The target was a type II toxin-antitoxin system RelE/ParE family toxin from Bacteroidota.

Target sequence: MKVKIHPKALATIDAISDFVESKNTKGSGRRYAMRFKATILKLAIPNIDYPVCHHPTLAQFKYSCSHFNDWVIVFKVNQNKELVVYEIIHASLLG

Starting antibody Fv, with heavy (HC) and light (LC) chains each numbered sequentially: VH: EVQLVQSGAEVKKPGSSVKVSCKASGGTDSSYAISWVRQAPGQGLEWMGGILFISGATNYAQKFQGRVTITADESTSTAYMELSSLRSEDTAVYYCARGDLTGSPFVSWGQGTLVTVSS VL: NFMLTQPHSVSESPGKTVTISCTRSSGSIGSFYVYWYQQRPGSAPTTVIYRYDERPSGVPDRFSGSIDSSSNSASLTISGLKTEDEADYYCQSFDSSLSSNVFGGGTKLTVL

This is the structural model for those sequences.
Amino acid sequence: MKVKIHPKALATIDAISDFVESKNTKGSGRRYAMRFKATILKLAIPNIDYPVCHHPTLAQFKYSCSHFNDWVIVFKVNQNKELVVYEIIHASLLG
Amino acid sequence: EVQLVQSGAEVKKPGSSVKVSCKASGGTDSSYAISWVRQAPGQGLEWMGGILFISGATNYAQKFQGRVTITADESTSTAYMELSSLRSEDTAVYYCARGDLTGSPFVSWGQGTLVTVSS
Amino acid sequence: NFMLTQPHSVSESPGKTVTISCTRSSGSIGSFYVYWYQQRPGSAPTTVIYRYDERPSGVPDRFSGSIDSSSNSASLTISGLKTEDEADYYCQSFDSSLSSNVFGGGTKLTVL
Repeated sequence: MKVKIHPKALATIDAISDFVESKNTKGSGRRYAMRFKATILKLAIPNIDYPVCHHPTLAQFKYSCSHFNDWVIVFKVNQNKELVVYEIIHASLLG
Repeated sequence: EVQLVQSGAEVKKPGSSVKVSCKASGGTDSSYAISWVRQAPGQGLEWMGGILFISGATNYAQKFQGRVTITADESTSTAYMELSSLRSEDTAVYYCARGDLTGSPFVSWGQGTLVTVSS
Repeated sequence: NFMLTQPHSVSESPGKTVTISCTRSSGSIGSFYVYWYQQRPGSAPTTVIYRYDERPSGVPDRFSGSIDSSSNSASLTISGLKTEDEADYYCQSFDSSLSSNVFGGGTKLTVL
């Protein structure tokens, strides 16, 4: 199954990476972003029914949610059988 | 602050179609949806469907499936709702409303668009 | 799927307290948040309560929301009623079985 990350979600991962780098040792941000992307790639399991997010805006469009640390990964499998990550948002900000 | 401005009132004949626009201004950032809700004279609110702008994903109420088409133009921040095969019972005020992901305290509503289907 | 049932009308005197119920017919009221909207005659709806009990900025603190799992309902309570509170009130939640937003039938509040 192909995995795609929407440019908005990529920009969010980059912003998180920059923050981690600014607070930790050199290279920490890059390693954090690699772990983040590795977590996203592990979501792509063929023939699985992903639970729909509980958030009503996401649920009404049948989006799924997963987590990396306190970050929520918003994703959906499209018509081409590709897993697309559309949004990354801190769990404290998801209403 | 988010404002939703809808297109003007329309008078239509049975069997025709109507397309209502909803332009969002202000607000930012996170994914948001535009929903369409109608209200027949003297009646309650009825959800018709919506669109999530980031993906173009749509969802339609079962009652309107096959007659309603919701689209969006992200470059102009405008959503459209087209209702086909109009009947007299489709006479209503059509509202657009915005929801988002951040737990914002506001669900913003447009001013409404009166569509009159006269025989 | 489910319905949200509201009383058709309620009335009360200025300064008093009114409670408008919103009863979910099947499944738990706690499954998805309940929102409350006020619609004055000739106007678009506005949100007065979101997520069961939270007030948007600018909504007076005399508006409050609650849920009760034993009666499977949400409630909108308006204390210190003012004539400007005279409006139609709608509750709303999400039905995951139909992927649909569900509105209650609406309650006409008259302030006498």

Nothing was measured in the laboratory; all structures and effects on binding were a model's predictions.

## Variant 1

The first replacements were HC Ser55Arg/LC Phe32Ile. The serine had hydrogen-bonded to target Tyr63 and rested against Tyr86, while the phenylalanine touched target His54 and Ala59. Predicted binding was greatly reduced, so the starting design remained the template. No reliable pose emerged to show why.

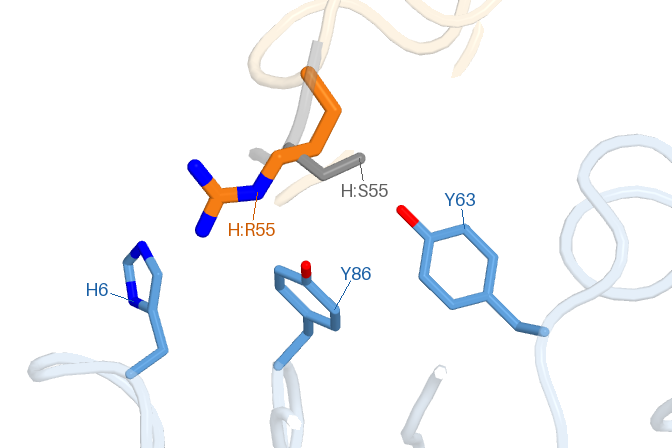
HC Ser55Arg near target His6, Tyr63 and Tyr86, with the old side chain gray, the new one orange and target residues blue. Throughout, dashed lines are the polar contacts of just the one model drawn; some don't hold up in repeat predictions, and the text doesn't count them.

## Variant 2

HC Leu52Met/LC Ser96Tyr changed a CDR-H2 leucine lying against target Phe61 and Tyr63, and a CDR-L3 serine without a steady contact. A large predicted gain made this the template. The methionine kept both aromatic partners, the tyrosine grazed target Val52 and Cys53, and the HC Asp100 backbone gained a hydrogen bond to target Thr57. Flexible methionine may have fitted the rings better than branched leucine, although either replacement could have been responsible.

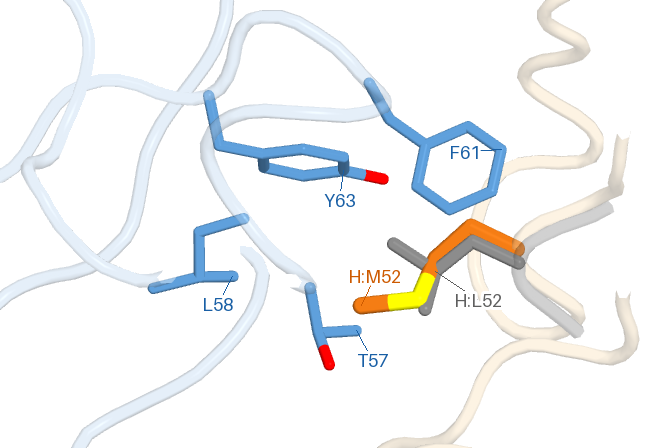
HC Leu52Met beside target Phe61 and Tyr63.

## Variant 3

Next came HC Gly50Arg/HC Leu101Lys. The glycine had only brushed target Phe61. The CDR-H3 leucine had nestled against target Leu58, Glu87 and Ile89, its backbone hydrogen-bonding to His55 and Gly95. The predicted loss was large. The complex could not be modelled reliably, but long, charged side chains may have been hard to bury in these largely nonpolar surroundings.

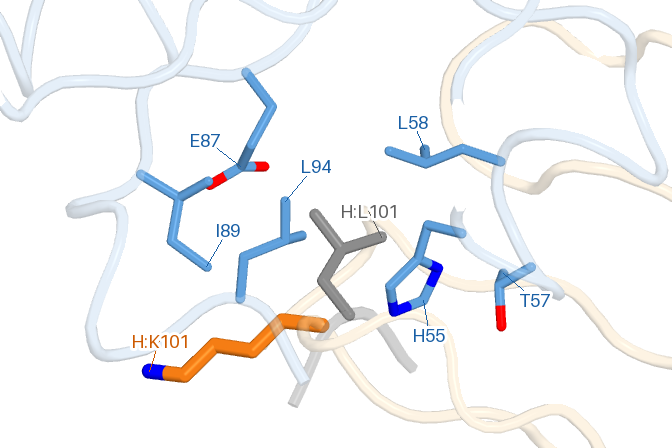
HC Leu101Lys, laid onto the template's pose, near target Leu58, Glu87 and Ile89.

## Variant 4

HC Ser55Thr/HC Leu101Tyr enlarged the serine bonded to target Tyr63 and the leucine beside target Leu58. Predicted binding was sharply reduced. With no dependable pose, crowding by the added methyl group or ring remained only a possibility.

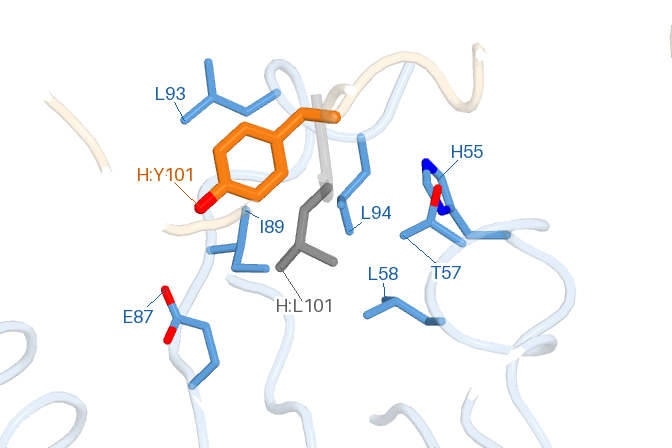
HC Leu101Tyr among target Leu58, Glu87, Ile89 and Leu93.

## Variant 5

HC Ser55Asp/HC Gly99Gln changed the same serine and a CDR-H3 glycine that skimmed target Thr57. Predicted binding improved, and both replacements entered the template. The aspartate kept the hydrogen bond to target Tyr63 and added a salt bridge to Lys76, while the glutamine hydrogen-bonded to target Thr57 and Gln60. LC Ser99 also bonded to target Lys62. These polar pairings apparently outweighed the loss of the HC Asp100 backbone bond and of HC Leu101's contacts with target Glu87 and Ile89.

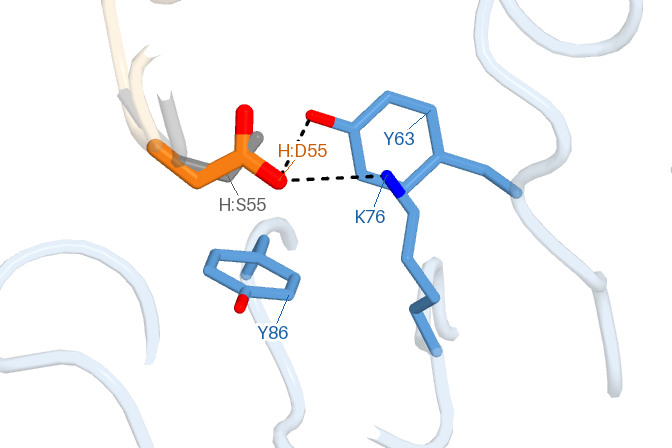
HC Ser55Asp with target Tyr63, Lys76 and Tyr86.

## Variant 6

In HC Ala57Ser/HC Asp100Ser, the alanine had leaned on target Phe61, and the aspartate had scarcely met target His55 and Thr57. Predicted binding was essentially unchanged, and the template stayed. HC Ser57 kept its aromatic contact and hydrogen-bonded to target Lys76, while HC Ser100 remained peripheral. The new bond may have merely repaid the cost of displacing water.

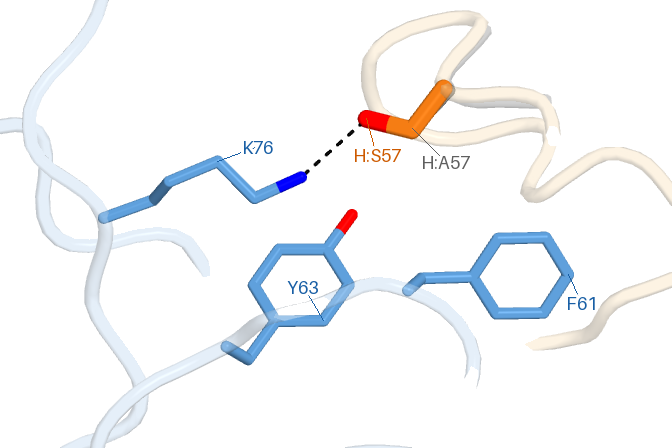
HC Ala57Ser near target Phe61, Tyr63 and Lys76.

## Variant 7

HC Met52Leu/HC Ala57Trp altered CDR-H2 side chains that both touched target Phe61. A large predicted loss followed. The leucine retained methionine's partners and the tryptophan reached target Phe61 and Lys62, but HC Asp55 no longer lay against target Tyr63 and Tyr86. The bulky indole may have displaced the loop, at a cost that new contacts elsewhere did not cover.

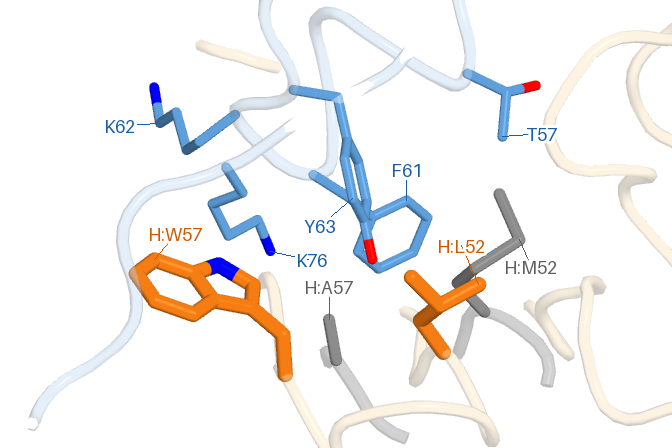
HC Met52Leu/HC Ala57Trp around target Phe61, Lys62 and Tyr63.

## Variant 8

LC Phe32Val/LC Tyr96Trp replaced a CDR-L1 ring touching target His54 and Pro56, and a CDR-L3 ring touching target Val52. Predicted binding stayed about level, so neither was kept. The valine made little contact, whereas the tryptophan spread over target His54, His55, Pro56 and Ala59. That coverage perhaps offset the lost hydrogen bonds to target His54 and Lys62.

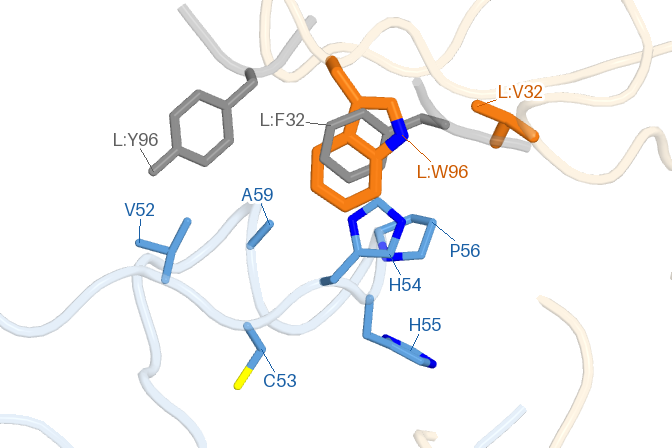
LC Phe32Val/LC Tyr96Trp beside target His54, His55, Pro56 and Ala59.

## Variant 9

HC Asp55Ser/LC Ser99Glu removed the acid paired with target Lys76 and put one in place of the serine bonded to target Lys62. Predicted binding was much reduced. The glutamate formed a salt bridge with Lys62 and HC Ser55 still bonded to target Tyr63, but the Lys76 bridge vanished and HC Ala57 left target Phe61. This suggested that salt bridges at different sites were not interchangeable.

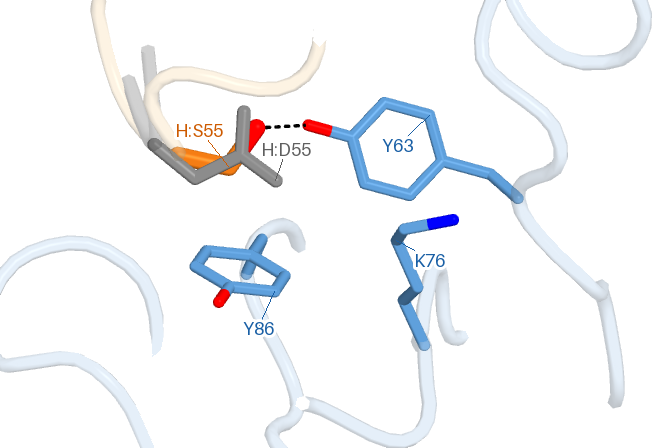
HC Asp55Ser facing target Tyr63, Lys76 and Tyr86.

## Variant 10

HC Met52Gly/HC Pro105Leu changed the methionine against target Phe61 and Tyr63, and a CDR-H3 proline just reaching target Thr57. The result was a predicted loss. The leucine found target Pro56, but the glycine hardly met Phe61. Uncovering the aromatic patch, or loosening either loop, probably cost more than the new contacts returned.

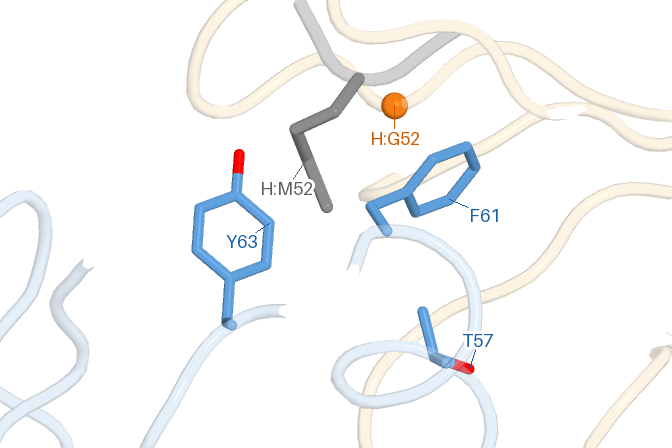
HC Met52Gly near target Thr57, Phe61 and Tyr63.

## Variant 11

LC Phe32Trp/LC Phe94Glu replaced the ring beside target His54 and Pro56, and a CDR-L3 ring covering target Pro56, Ala59 and Gln60. Predicted binding was reduced. Although the tryptophan added target His55, the glutamate retained only Pro56, and the LC Ser31 backbone lost its bond to target His54. A carboxylate likely suited the proline and alanine surface poorly.

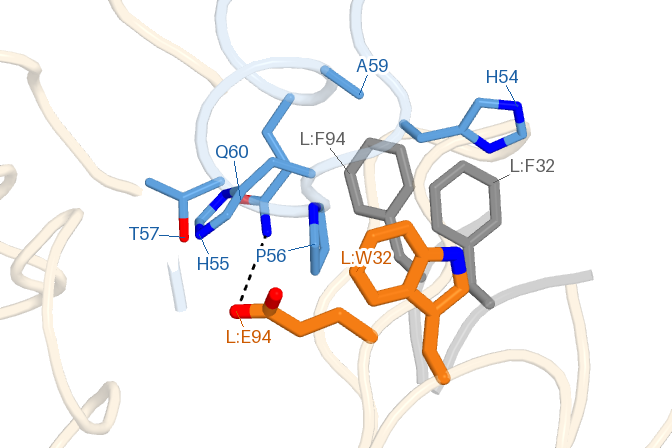
LC Phe32Trp/LC Phe94Glu with target His54, Pro56, Ala59 and Gln60.

## Variant 12

HC Ser35Tyr/HC Met52Leu involved a CDR-H1 serine at the edge of target Gln60 and the methionine on the aromatic patch. This brought a large predicted loss. The leucine kept the patch contacts, and the tyrosine touched target Phe61 and hydrogen-bonded to Gln60. However, HC Gln99 lost its own bond to Gln60, suggesting that the new ring disrupted an existing pairing.

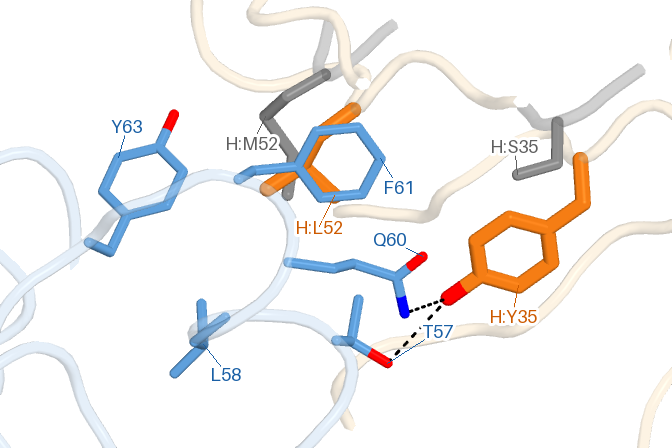
HC Ser35Tyr/HC Met52Leu near target Gln60, Phe61 and Tyr63.

## Variant 13

LC Phe32Ser/LC Val34Leu, both in CDR-L1, changed the ring against target His54 and Pro56 and a valine with no lasting target contact. Predicted binding improved, giving a new template. Neither new residue steadily touched the target. Instead, LC Tyr96 left target Val52, settled against His54 and hydrogen-bonded to its backbone, while LC Ser31 lost its bond to that histidine. Removing the phenyl ring may have made room for the tyrosine, though the leucine could also have reshaped the loop.

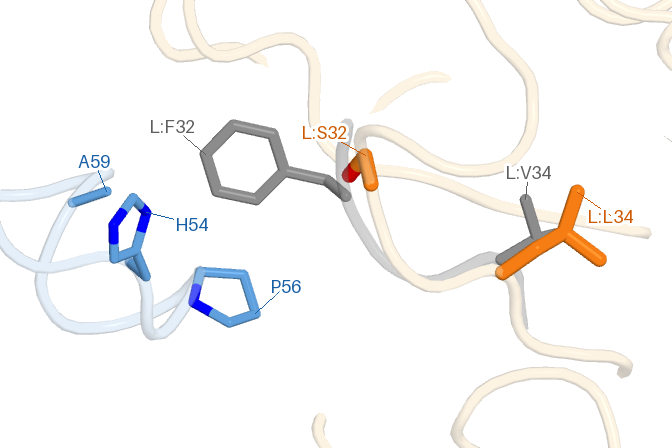
LC Phe32Ser/LC Val34Leu with target His54, Pro56 and Ala59.

## Variant 14

HC Asp55Ser/HC Gly103Thr replaced the partner of target Lys76 and a CDR-H3 glycine grazing target Gly95. Predicted binding was reduced. The serine held target Tyr63 without the salt bridge, the threonine found no steady partner, and HC Gln99 lost its bond to target Thr57. The missing negative charge was again a plausible cause.

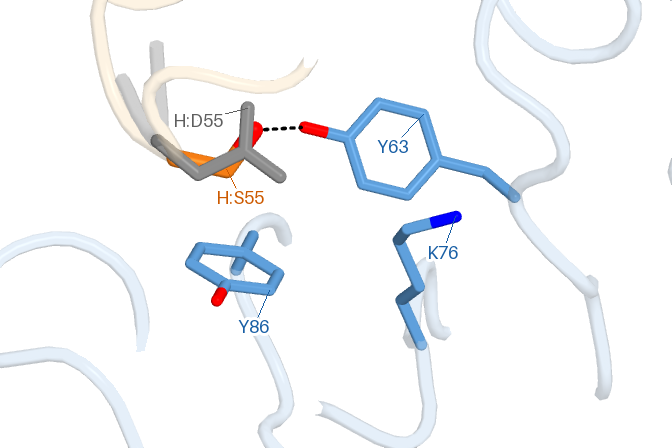
HC Asp55Ser beside target Tyr63, Lys76 and Tyr86.

## Variant 15

HC Gly103Val/LC Tyr96Ile changed that glycine and the tyrosine now spanning target His54, Pro56 and Ala59. A predicted loss resulted. The valine made no stable contact, and the isoleucine only brushed Ala59. Lacking both ring and hydroxyl, it presumably could not replace the tyrosine's packing or hydrogen bond.

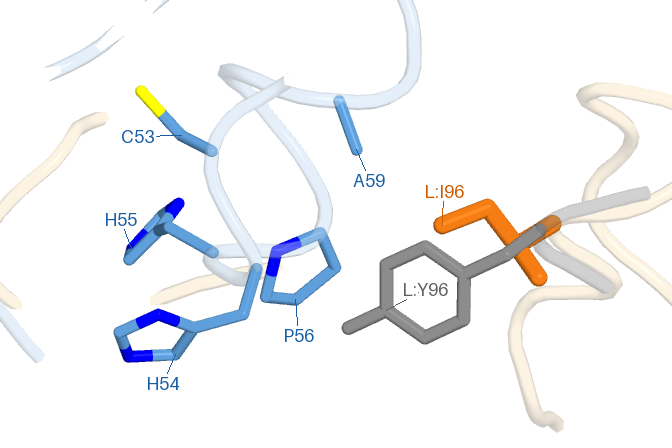
LC Tyr96Ile near target His54, Pro56 and Ala59.

## Variant 16

HC Gln99Asn/LC Tyr96Val shortened the glutamine bonded to target Thr57 and Gln60, and removed the ring against target His54. Together they reduced predicted binding. The asparagine touched Thr57 but made neither hydrogen bond, and the valine had no steady partner. Both were probably too short.

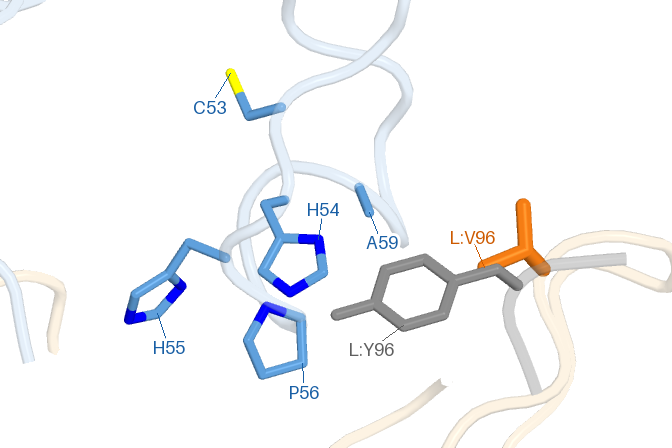
LC Tyr96Val near target His54, Pro56 and Ala59.

## Variant 17

HC Ile51Leu/HC Ile54Leu altered CDR-H2 isoleucines, the first barely reaching target Phe61 and the second resting on target His6 and Tyr86. Predicted binding showed little change, and the template was retained. HC Leu51 stayed marginal, HC Leu54 shifted to target Tyr63, and polar contacts around target Lys8 rearranged. This region seemed to tolerate nonpolar side chains of similar size.

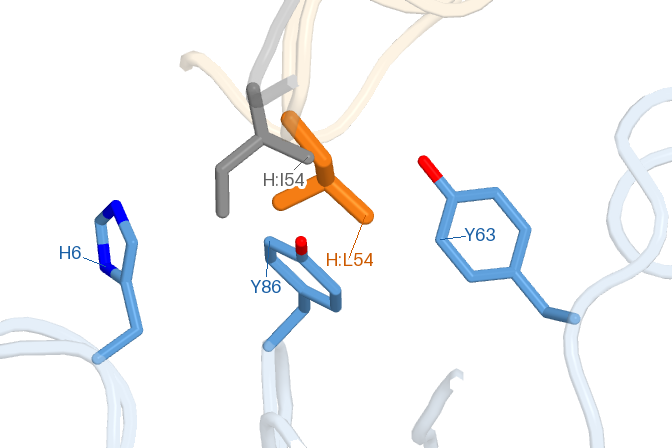
HC Ile54Leu among target His6, Tyr63 and Tyr86.

## Variant 18

HC Ser31Asp/LC Tyr96Ala replaced a CDR-H1 serine hydrogen-bonded to target Glu87 and the tyrosine on target His54. Predicted binding was greatly reduced. The aspartate formed a salt bridge with target Lys8 but sat close to the like-charged Glu87, while the alanine made no lasting contact. Repulsion and lost packing probably both contributed.

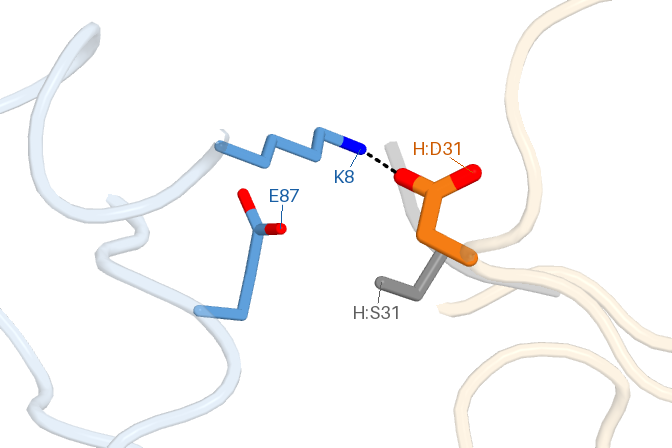
HC Ser31Asp with target Lys8 and Glu87.

## The final design

The best design was variant 13, carrying HC Leu52Met/Ser55Asp/Gly99Gln and LC Phe32Ser/Val34Leu/Ser96Tyr. Its interface was modelled with confidence, and its predicted binding was greatly improved over the start.

Final sequence: VH: EVQLVQSGAEVKKPGSSVKVSCKASGGTDSSYAISWVRQAPGQGLEWMGGIMFIDGATNYAQKFQGRVTITADESTSTAYMELSSLRSEDTAVYYCARQDLTGSPFVSWGQGTLVTVSS VL: NFMLTQPHSVSESPGKTVTISCTRSSGSIGSSYLYWYQQRPGSAPTTVIYRYDERPSGVPDRFSGSIDSSSNSASLTISGLKTEDEADYYCQSFDYSLSSNVFGGGTKLTVL

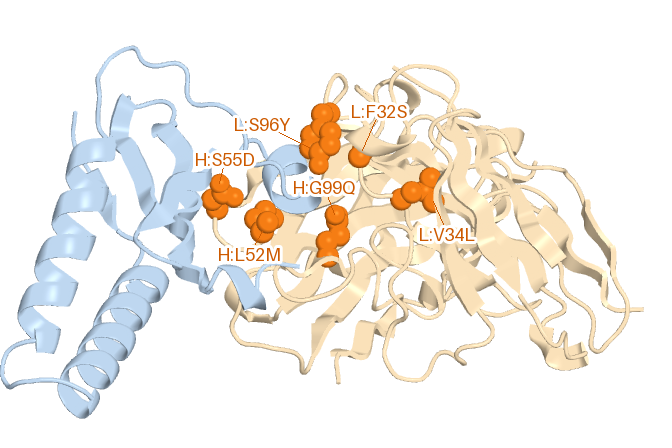
The final complex, with the target pale blue, the binder pale orange and side chains differing from the start as orange spheres.

Because replacements always came in pairs, preferences at single positions were inferred. In the heavy chain, the predictions favored flexible, nonpolar Met52 against the target's Phe61 and Tyr63, acidic HC Asp55 beside target Lys76, and HC Gln99, with an amide long enough to bond to target Thr57 and Gln60. They also favored keeping aliphatic HC Leu101 by target Leu58 and small, neutral HC Ser31 by target Glu87. In the light chain, they favored aromatic LC Phe94 and LC Tyr96 over the target stretch from His54 to Gln60, with small LC Ser32 accompanied by LC Leu34.

Predicted losses accompanied bulky residues at HC positions 35, 50 and 57, lysine or tyrosine at HC 101, acids at HC 31 or LC 94, aliphatic residues at LC 96, and removal of HC Met52 or HC Asp55. Overall, the predictions favored new contacts that left these central pairings intact.